# Reviewing a minibinder against a phage ABA sandwich domain-containing protein

The target is a bacterial phage ABA sandwich domain-containing protein.

Target sequence: MPTQLYSMIMRDGSRHFGGLPQTRLWYDIRDHTEKLAGAKLTGFVTDHVTEAWIDFEYRGYKFSINDQYGEYWFFVEDPTCPDEILAQVLAHYSLLLEGERDGQ

Starting minibinder: SREEAIADLARIKEVSIELNKMIKAGASKDDLSKVATELYNLYISAIKKHPGNKIAMTKLRRDLQVLLSLVDYYIN

The two are predicted to dock like this:
């Protein structure tokens, strides 16, 4: 099951809506975005050593993923994005990030 | 230099991870404030030291916005 959705509103008006364990490097996250039907990678900012920002569009909404805090944190620019869409995004990345656990 | 920027960003990440662990553990606002202040000072120092490093500046600006948002939510 995906983690519970958060409703934290950031200073720029975006919503921090989820977190997943950092079991894969951000290159795998970038590549996995292209497997989400209808998603389009729009940004990838990294020094290739410490952390990355990954940006994509999906279902008409702009998303960002970042691992600065030791997890992959998920943000959506428009905080009114329906929870169903947010859950779809988290479920997609949960397949990659939680699928390496022993089948919990 | 690139090596110095990476070292500064790595230290910032270490403290960021500590802050997140403290938030999840329910640390007091005073304890969170001390670590958040340390992290803020690290951001300001890195921004001053590496103005020509566009990748670092882009990341630091986005990362700082997140830190300030956490301060708003958990401390203020």
């Amino acid at each position: 099951m995906p983690t519970q959705l958060y409703s934290m509103i950031m200073r720029d008006g975006s919503r921090h809506f989820g977190g997943l364990p950092q079991t894969r490097l951000w290159y795998d996250i970038r590549d996995h975005t292209e497997k989400l039907a209808g998603a389009k990678l729009t940004g990838f900012v990294t020094d290739h050593v410490t952390e990355a920002w990954i940006d994509f569009e999906y279902r008409g909404y702009k998303f960002s993923i970042n691992d600065q805090y030791g997890e992959y944190w998920f943000f959506v620019e428009d905080p009114t994005c329906p929870d169903e869409i947010l859950a779809q995004v988290l479920a997609h990345y949960s397949l990659l990030l939680e699928g390496e656990r022993d089948g919990q | 230099s690139r090596e110095e920027a990476i070292a500064d960003l790595a230290r910032i990440k270490e403290v960021s991870i500590e802050l997140n662990k403290m938030i999840k553990a329910g640390a007091s606002k005073d304890d969170l404030s001390k670590v958040a202040t340390e992290l803020y000072n690290l951001y300001i120092s890195a921004i001053k030291k590496h103005p020509g490093n566009k990748i670092a500046m882009t990341k630091l600006r986005r990362d700082l916005q997140v830190l300030l948002s956490l301060v708003d939510y958990y401390i203020n």

All structures and binding effects described here are computed predictions, not measurements.

## 1. Ile17Met and Leu67Asn

Mutating the starting binder with Ile17Met and Leu67Asn is predicted to make it bind far worse. Met17, in helix 1, keeps isoleucine's packing against target Tyr69 and Gly70, while Asn67, in helix 3, gains a hydrogen bond to that tyrosine. Binder Asn20 loses target Trp73, but the contacts hardly explain so large a drop. The starting design remains the current lead.

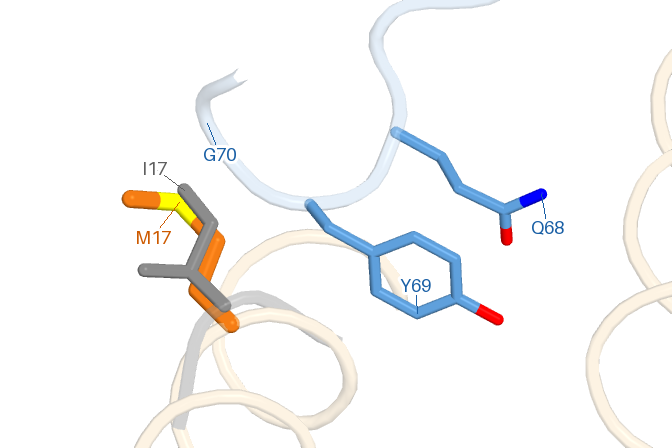
Ile17Met beside target Gln68, Tyr69 and Gly70, with the old side chain gray, the new one orange and target residues blue. Each close-up shows one of several predicted models, with close polar atoms joined by dashes; a bond that most other predictions lack is treated as absent in the text.

## 2. Ala10Met and Arg62Gln

The Ala10Met and Arg62Gln variant is expected to bind about as well as the current lead, which stays. Met10 packs against target Thr50, which alanine only grazes. In helix 3, Gln62 keeps arginine's packing on target Trp53 but gives up its salt bridge to Asp55 and hydrogen bond to Ser64. Gain and loss may cancel.

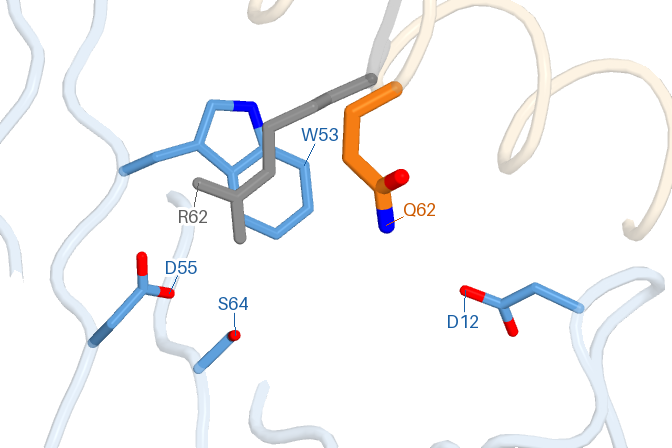
Arg62Gln with target Asp12, Trp53, Asp55 and Ser64.

## 3. Ser16Met and Val66Tyr

With Ser16Met and Val66Tyr introduced, predicted affinity falls sharply, and the pair is dropped. No reliable bound structure emerges. In the current lead, Ser16 hydrogen-bonds to target Gln68, and Val66 nestles among target Met10, Trp53, Tyr69, Trp73 and Phe75. Either site may be too tight for a larger residue.

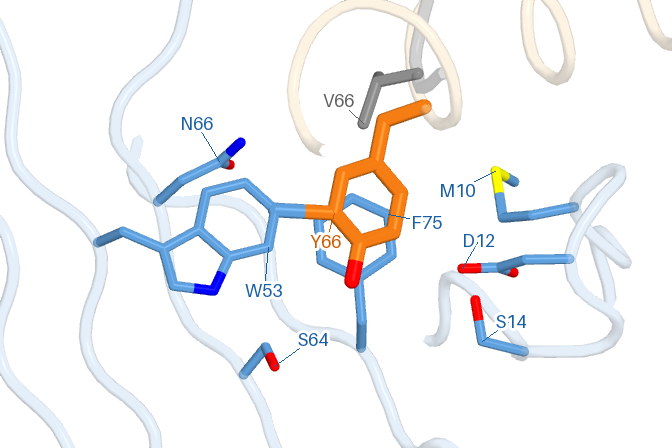
Val66Tyr with target Met10, Trp53, Phe75 and nearby residues.

## 4. Lys13Glu and Tyr43Phe

The Lys13Glu and Tyr43Phe form is modelled to grip the target less tightly and is set aside. Lys13, in helix 1, forms a salt bridge with target Asp67 and hydrogen bonds to the backbone of Thr50 and Asp67. Glutamate loses these and brings a like charge near target Glu51. In helix 2, Phe43 lacks the hydroxyl that bonds to target Gln68, so both mutations plausibly cost something.

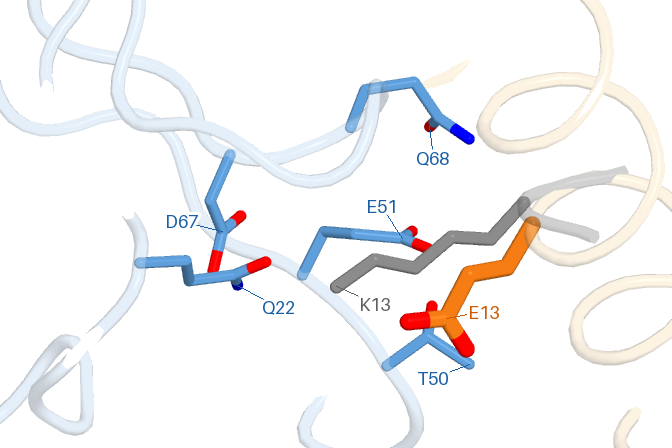
Lys13Glu with target Gln22, Thr50, Glu51, Asp67 and Gln68.

## 5. Lys24Arg and Leu70Phe

Lys24Arg with Leu70Phe makes the binder bind worse in the prediction, so neither is kept. Arg24 preserves the salt bridge to target Glu71. Leu70, in helix 3, touches target Met8, Tyr69 and Trp73, whereas phenylalanine holds only Trp73. The rigid ring may fit this patch poorly, though binder Lys59 also loses polar contacts.

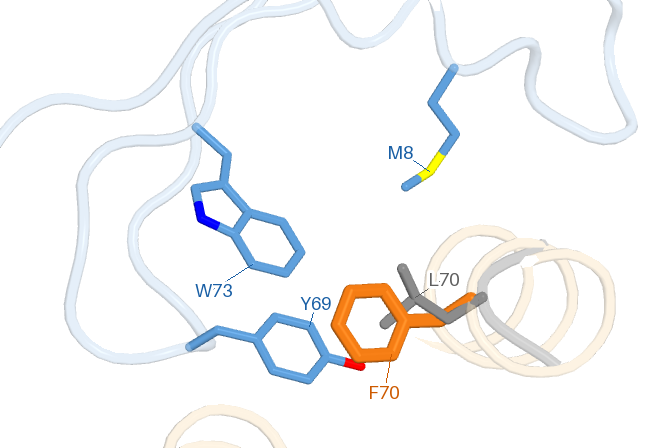
Leu70Phe with target Met8, Tyr69 and Trp73.

## 6. Lys13Asn and Leu67Gln

Against the current lead, the Lys13Asn and Leu67Gln variant has weaker predicted binding and goes no further. Short, neutral Asn13 makes none of lysine's bonds and merely brushes target Gly70, and binder Ser16 loses hold of target Gln68. Gln67 adds a hydrogen bond to target Tyr69, apparently too little to compensate.

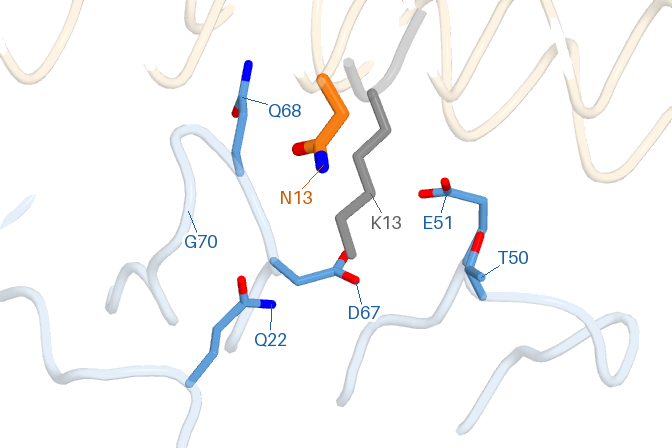
Lys13Asn with target Thr50, Asp67, Gln68, Gly70 and nearby residues.

## 7. Ile17Leu and Arg62Glu

With Ile17Leu and Arg62Glu in place, computed affinity falls, and the current lead stands. Leu17 only skims target Tyr69 and Gly70, where isoleucine packs. Glu62 loses arginine's contacts with target Trp53, Asp55 and Ser64 and sits near target Asp12. An acid seems ill suited to this already acidic neighborhood.

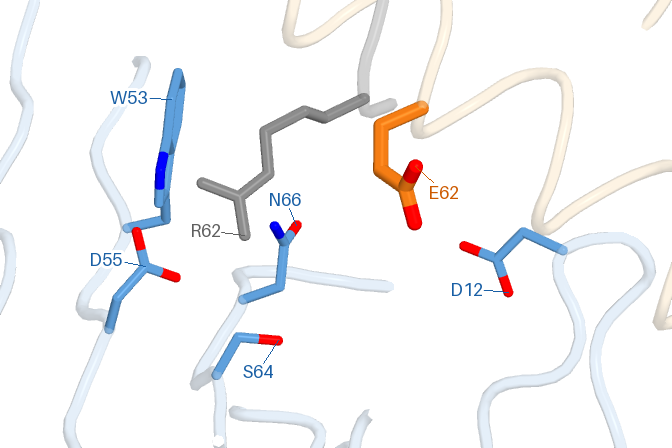
Arg62Glu with target Asp12, Trp53, Asp55, Ser64 and Asn66.

## 8. Leu19Pro and Lys24Arg

The Leu19Pro and Lys24Arg form is predicted to hold the target less tightly and is discarded. Leu19 has little target contact to lose, but proline can distort helix 1. Consistent with that, binder Ile17 and Asn20 stop packing on target Tyr69, and Arg24 misses the salt bridge to target Glu71 that it makes in variant 5.

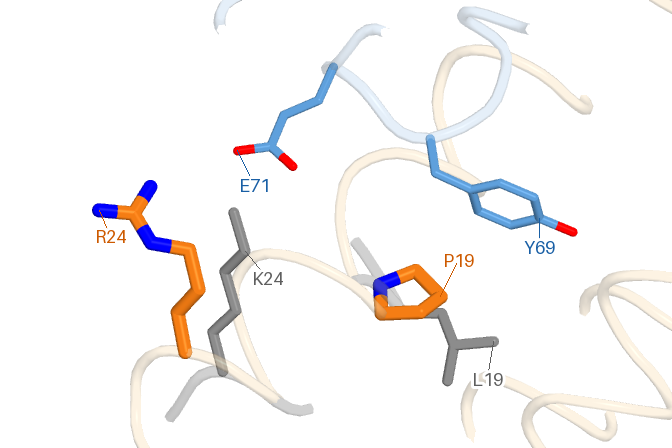
Leu19Pro and Lys24Arg with target Tyr69 and Glu71.

## 9. Lys13Gly and Leu67Pro

Lys13Gly with Leu67Pro is expected to make binding far worse, so both are left behind. The complex cannot be modelled with confidence. Glycine removes the side chain that bonds to target Thr50 and Asp67, and proline interrupts helix 3 right beside the well-packed binder Val66. Both residues also tend to destabilize helices.

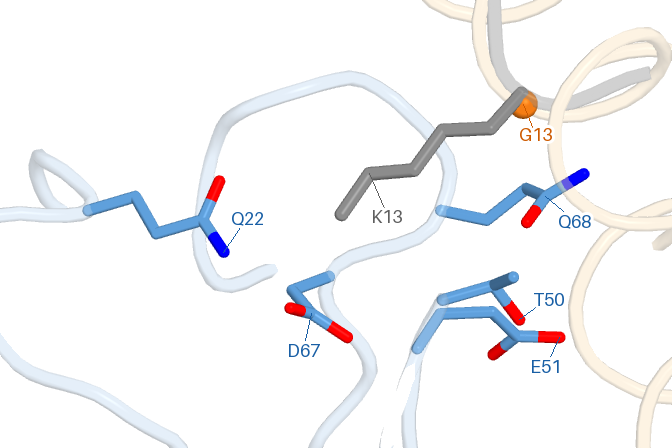
Lys13Gly, overlaid on the earlier design's pose, with target Gln22, Thr50, Glu51, Asp67 and Gln68.

## 10. Arg62Leu and Asp72Ala

The Arg62Leu and Asp72Ala variant is computed to bind more weakly than the current lead and is not adopted. Leu62 still packs on target Trp53 but cannot bond to Asp55 or Ser64. Ala72, late in helix 3, gives up a salt bridge to target Arg11. Since variant 2 tolerates losing the same bonds at position 62, Asp72 may matter, though no variant isolates it.

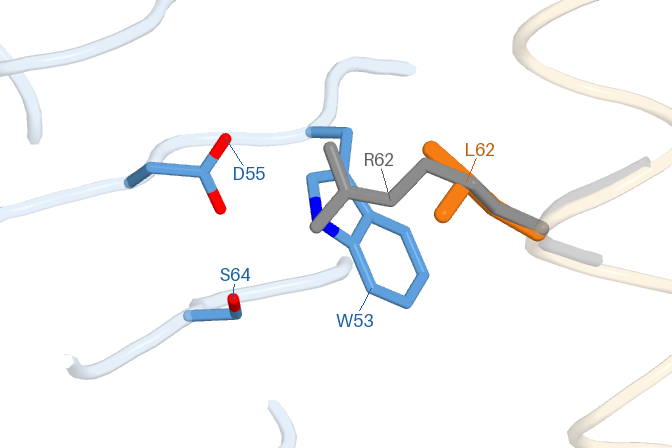
Arg62Leu with target Trp53, Asp55 and Ser64.

## 11. Leu67Lys and Ser69Val

With Leu67Lys and Ser69Val introduced, predicted affinity drops steeply, and the current lead is unchanged. There is no trustworthy pose to inspect. Valine lacks the hydroxyl with which Ser69 can bond to the backbone of target Arg11. Leu67 scarcely meets the target, yet every variant replacing it fares worse, hinting that it supports the binder's own fold.

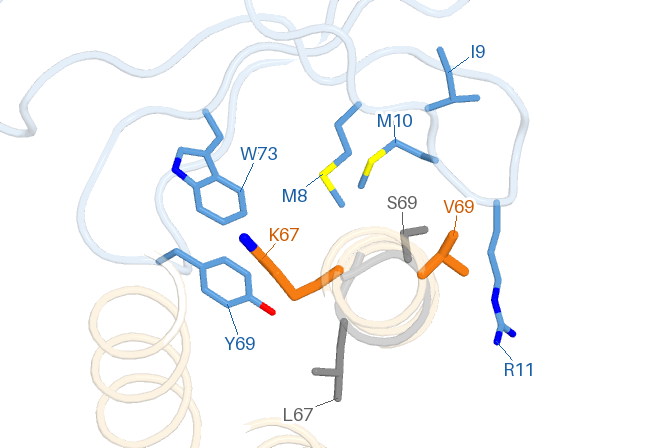
Ser69Val and Leu67Lys, overlaid on the earlier design's pose, with target Met10, Arg11, Tyr69 and nearby residues.

## 12. Ile6Leu and Leu68Phe

The Ile6Leu and Leu68Phe form is modelled to grip about as tightly as the current lead, which is retained. Leu6, early in helix 1, keeps the packing on target Val49 and adds Asp47. Phe68 lies against target Arg11, as leucine does. Both sites appear to accept a different hydrophobic shape.

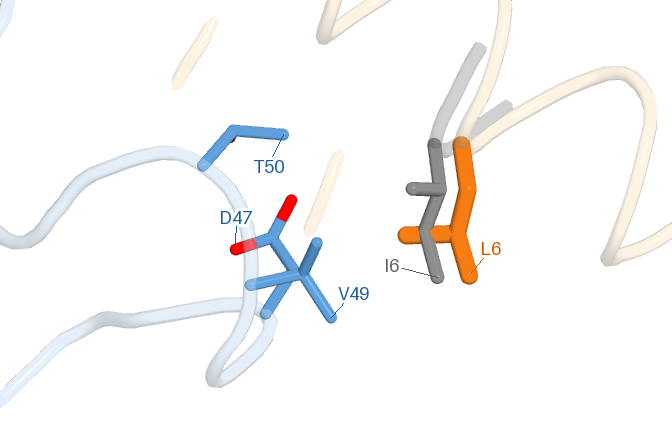
Ile6Leu with target Asp47, Val49 and Thr50.

## 13. Lys59Asp and Arg62Val

Lys59Asp with Arg62Val makes predicted binding far worse, and the pair is rejected. No dependable complex is obtained. In helix 3, Lys59 packs on target Val45, Thr46 and Glu51 and forms salt bridges with Asp47 and Glu51. Aspartate offers less packing surface and would probably repel those acids, while Val62 cannot replace arginine's salt bridge to target Asp55.

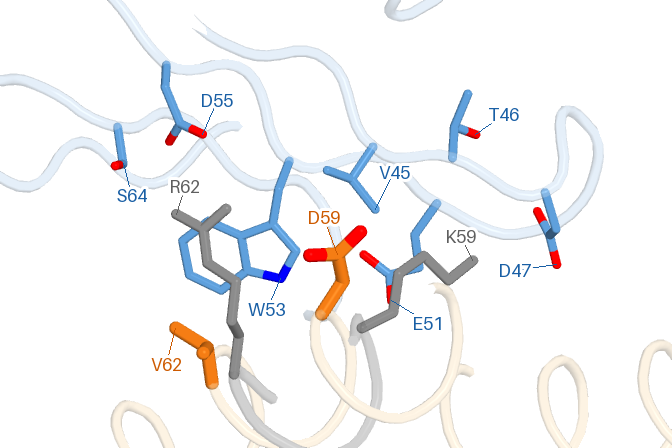
Lys59Asp and Arg62Val, overlaid on the earlier design's pose, with target Asp47, Glu51, Trp53, Asp55 and nearby residues.

## 14. Ile12Ala and Ile55Val

The Ile12Ala and Ile55Val variant is predicted to bind tighter and becomes the current lead. Both mutations trim side chains at the fringe of the interface, position 12 near target Gln68 and position 55 near target Val45. Binder Ile6 and Leu9 lose packing, and Lys13 loses its salt bridge while keeping its backbone hydrogen bonds. The contacts do not account for the gain.

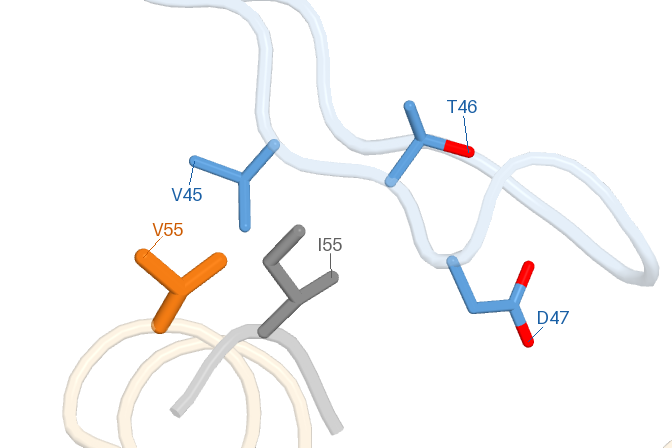
Ile55Val with target Val45, Thr46 and Asp47.

## 15. Lys13Leu and Leu19Arg

With Lys13Leu and Leu19Arg added to the new lead, computed affinity falls a long way, so neither is carried forward. The binding pose is uncertain. Leucine cannot make lysine's hydrogen bonds to the backbone of target Thr50 and Asp67. Arg19 puts a charge at a hydrophobic position that barely reaches target Tyr69 and may help pack the binder's helices.

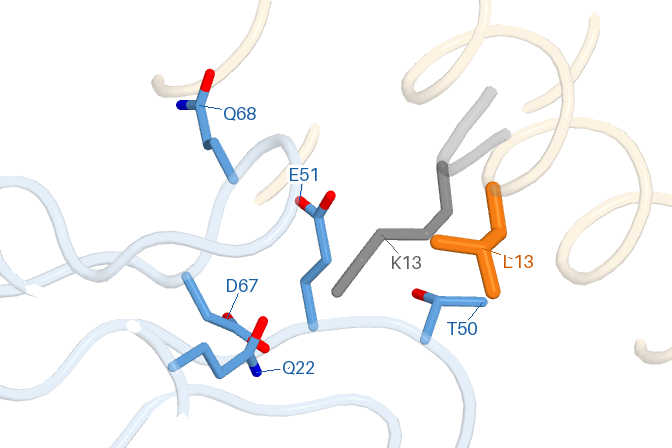
Lys13Leu with target Gln22, Thr50, Glu51, Asp67 and Gln68.

## 16. Ser16Phe and Leu68His

The Ser16Phe and Leu68His form is expected to grip far less tightly and is dropped. It has no convincing bound arrangement. Ser16 sits against target Gln68 and Tyr69, bonding to the Gln68 backbone, and His68 replaces a leucine resting on target Arg11. As in variant 3, crowding at position 16 is a plausible cause.

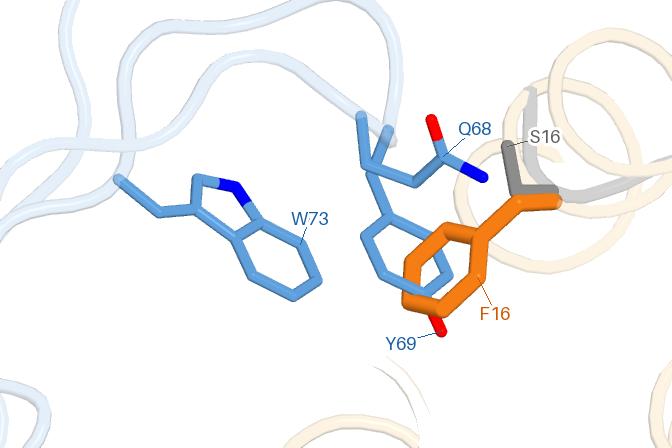
Ser16Phe, overlaid on the earlier design's pose, with target Gln68, Tyr69 and Trp73.

## 17. Lys59Leu and Leu68Gln

Lys59Leu with Leu68Gln is predicted to make the binder bind better, and this variant becomes the current lead. Leu59 gives up the salt bridge to target Glu51 but keeps packing on Val45, Thr46, Asp47 and Glu51, suggesting that nonpolar bulk can serve here without a charge. Binder Gln68 still rests on target Arg11, and binder Ile6 and Leu9 regain target Val49 and Thr50. Neither mutation can be credited alone.

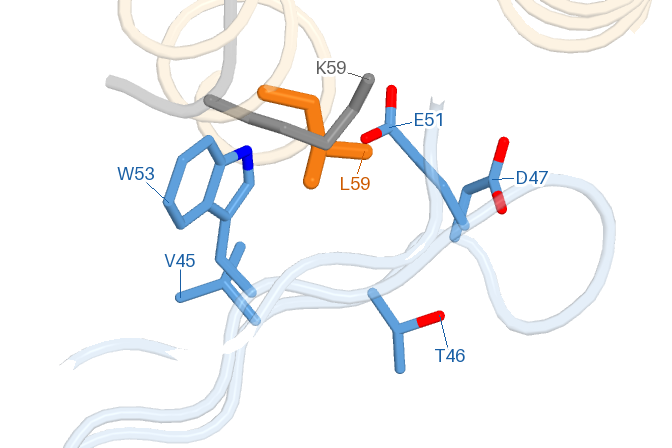
Lys59Leu with target Val45, Thr46, Asp47, Glu51 and Trp53.

## 18. Ser69Thr and Leu70Gln

Compared with the current lead, the Ser69Thr and Leu70Gln variant has weaker modelled binding and is not kept. Thr69 preserves serine's packing on target Met10 and its bond to the Arg11 backbone, and adds Met8. Gln70 loses target Met8 and Tyr69, retaining only Trp73. The same losses appear with Phe70, suggesting that leucine suits this hydrophobic patch.

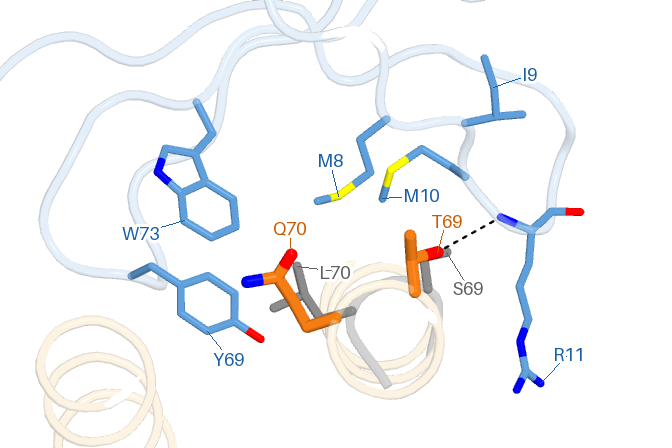
Ser69Thr and Leu70Gln with target Met8, Met10, Arg11, Tyr69, Trp73 and Ile9.

## 19. Lys13Arg and Ser69Lys

With Lys13Arg and Ser69Lys introduced, predicted affinity falls, and the current lead holds. Arg13 keeps the backbone hydrogen bonds and reaches target Gln22, but lacks the Asp67 salt bridge that lysine has regained in this lead. Lys69 trades the bond to the target Arg11 backbone for bonds to Asp12 and Ser14. It may displace its neighbors, since binder Gln65 loses target Asp12 and Val66 loses target Met10.

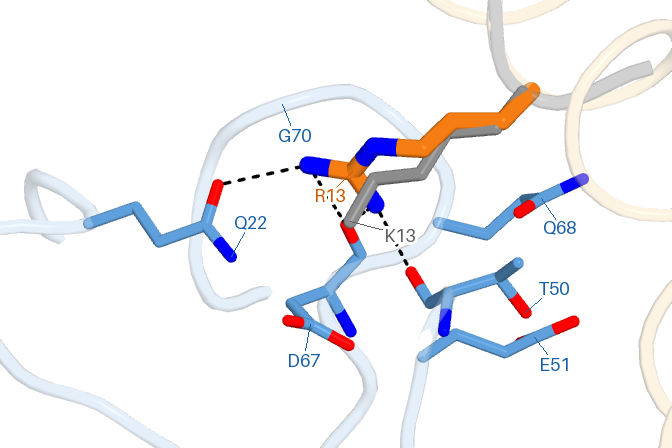
Lys13Arg with target Gln22, Thr50, Asp67, Gln68 and nearby residues.

## The final design and what the target wants

The best design is variant 17, carrying Ile12Ala, Ile55Val, Lys59Leu and Leu68Gln. It is predicted to bind far better than the starting design, with a confidently modelled interface.

Final sequence: SREEAIADLARAKEVSIELNKMIKAGASKDDLSKVATELYNLYISAIKKHPGNKVAMTLLRRDLQVLQSLVDYYIN

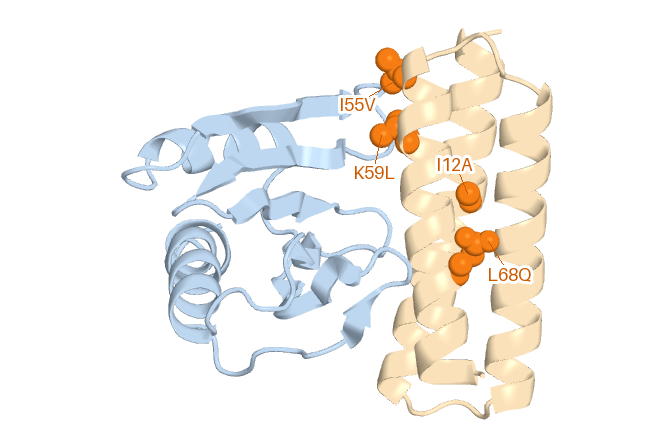
The final complex, with the target pale blue, the binder pale orange and side chains that differ from the start as orange spheres.

Because every variant pairs two mutations, preferences at single positions are inferences. The predictions favor compact hydrophobic residues against the target's aromatic and methionine surface: binder Val66 among Met10, Trp53, Tyr69, Trp73 and Phe75, with Leu70 alongside and Ile17 against target Tyr69 and Gly70. They also favor small serines at binder positions 16 and 69, where each bonds to the target backbone.

Around that center, the predictions favor binder Lys13 reaching target Thr50 and Asp67, and every variant replacing it fares worse. Binder Tyr43 bonded to target Gln68 and Asp72 paired with target Arg11 also seem worth keeping. Position 62 suits arginine facing target Asp55, although glutamine is tolerated alongside Met10. Position 59 accepts leucine despite its acidic surroundings, and positions 6 and 68 allow some variety.

The predictions disfavor acids at binder positions 13, 59 and 62, bulky residues at 16 and 66, prolines within the helices, and replacing Leu19 or Leu67 merely because they make so little contact with the target.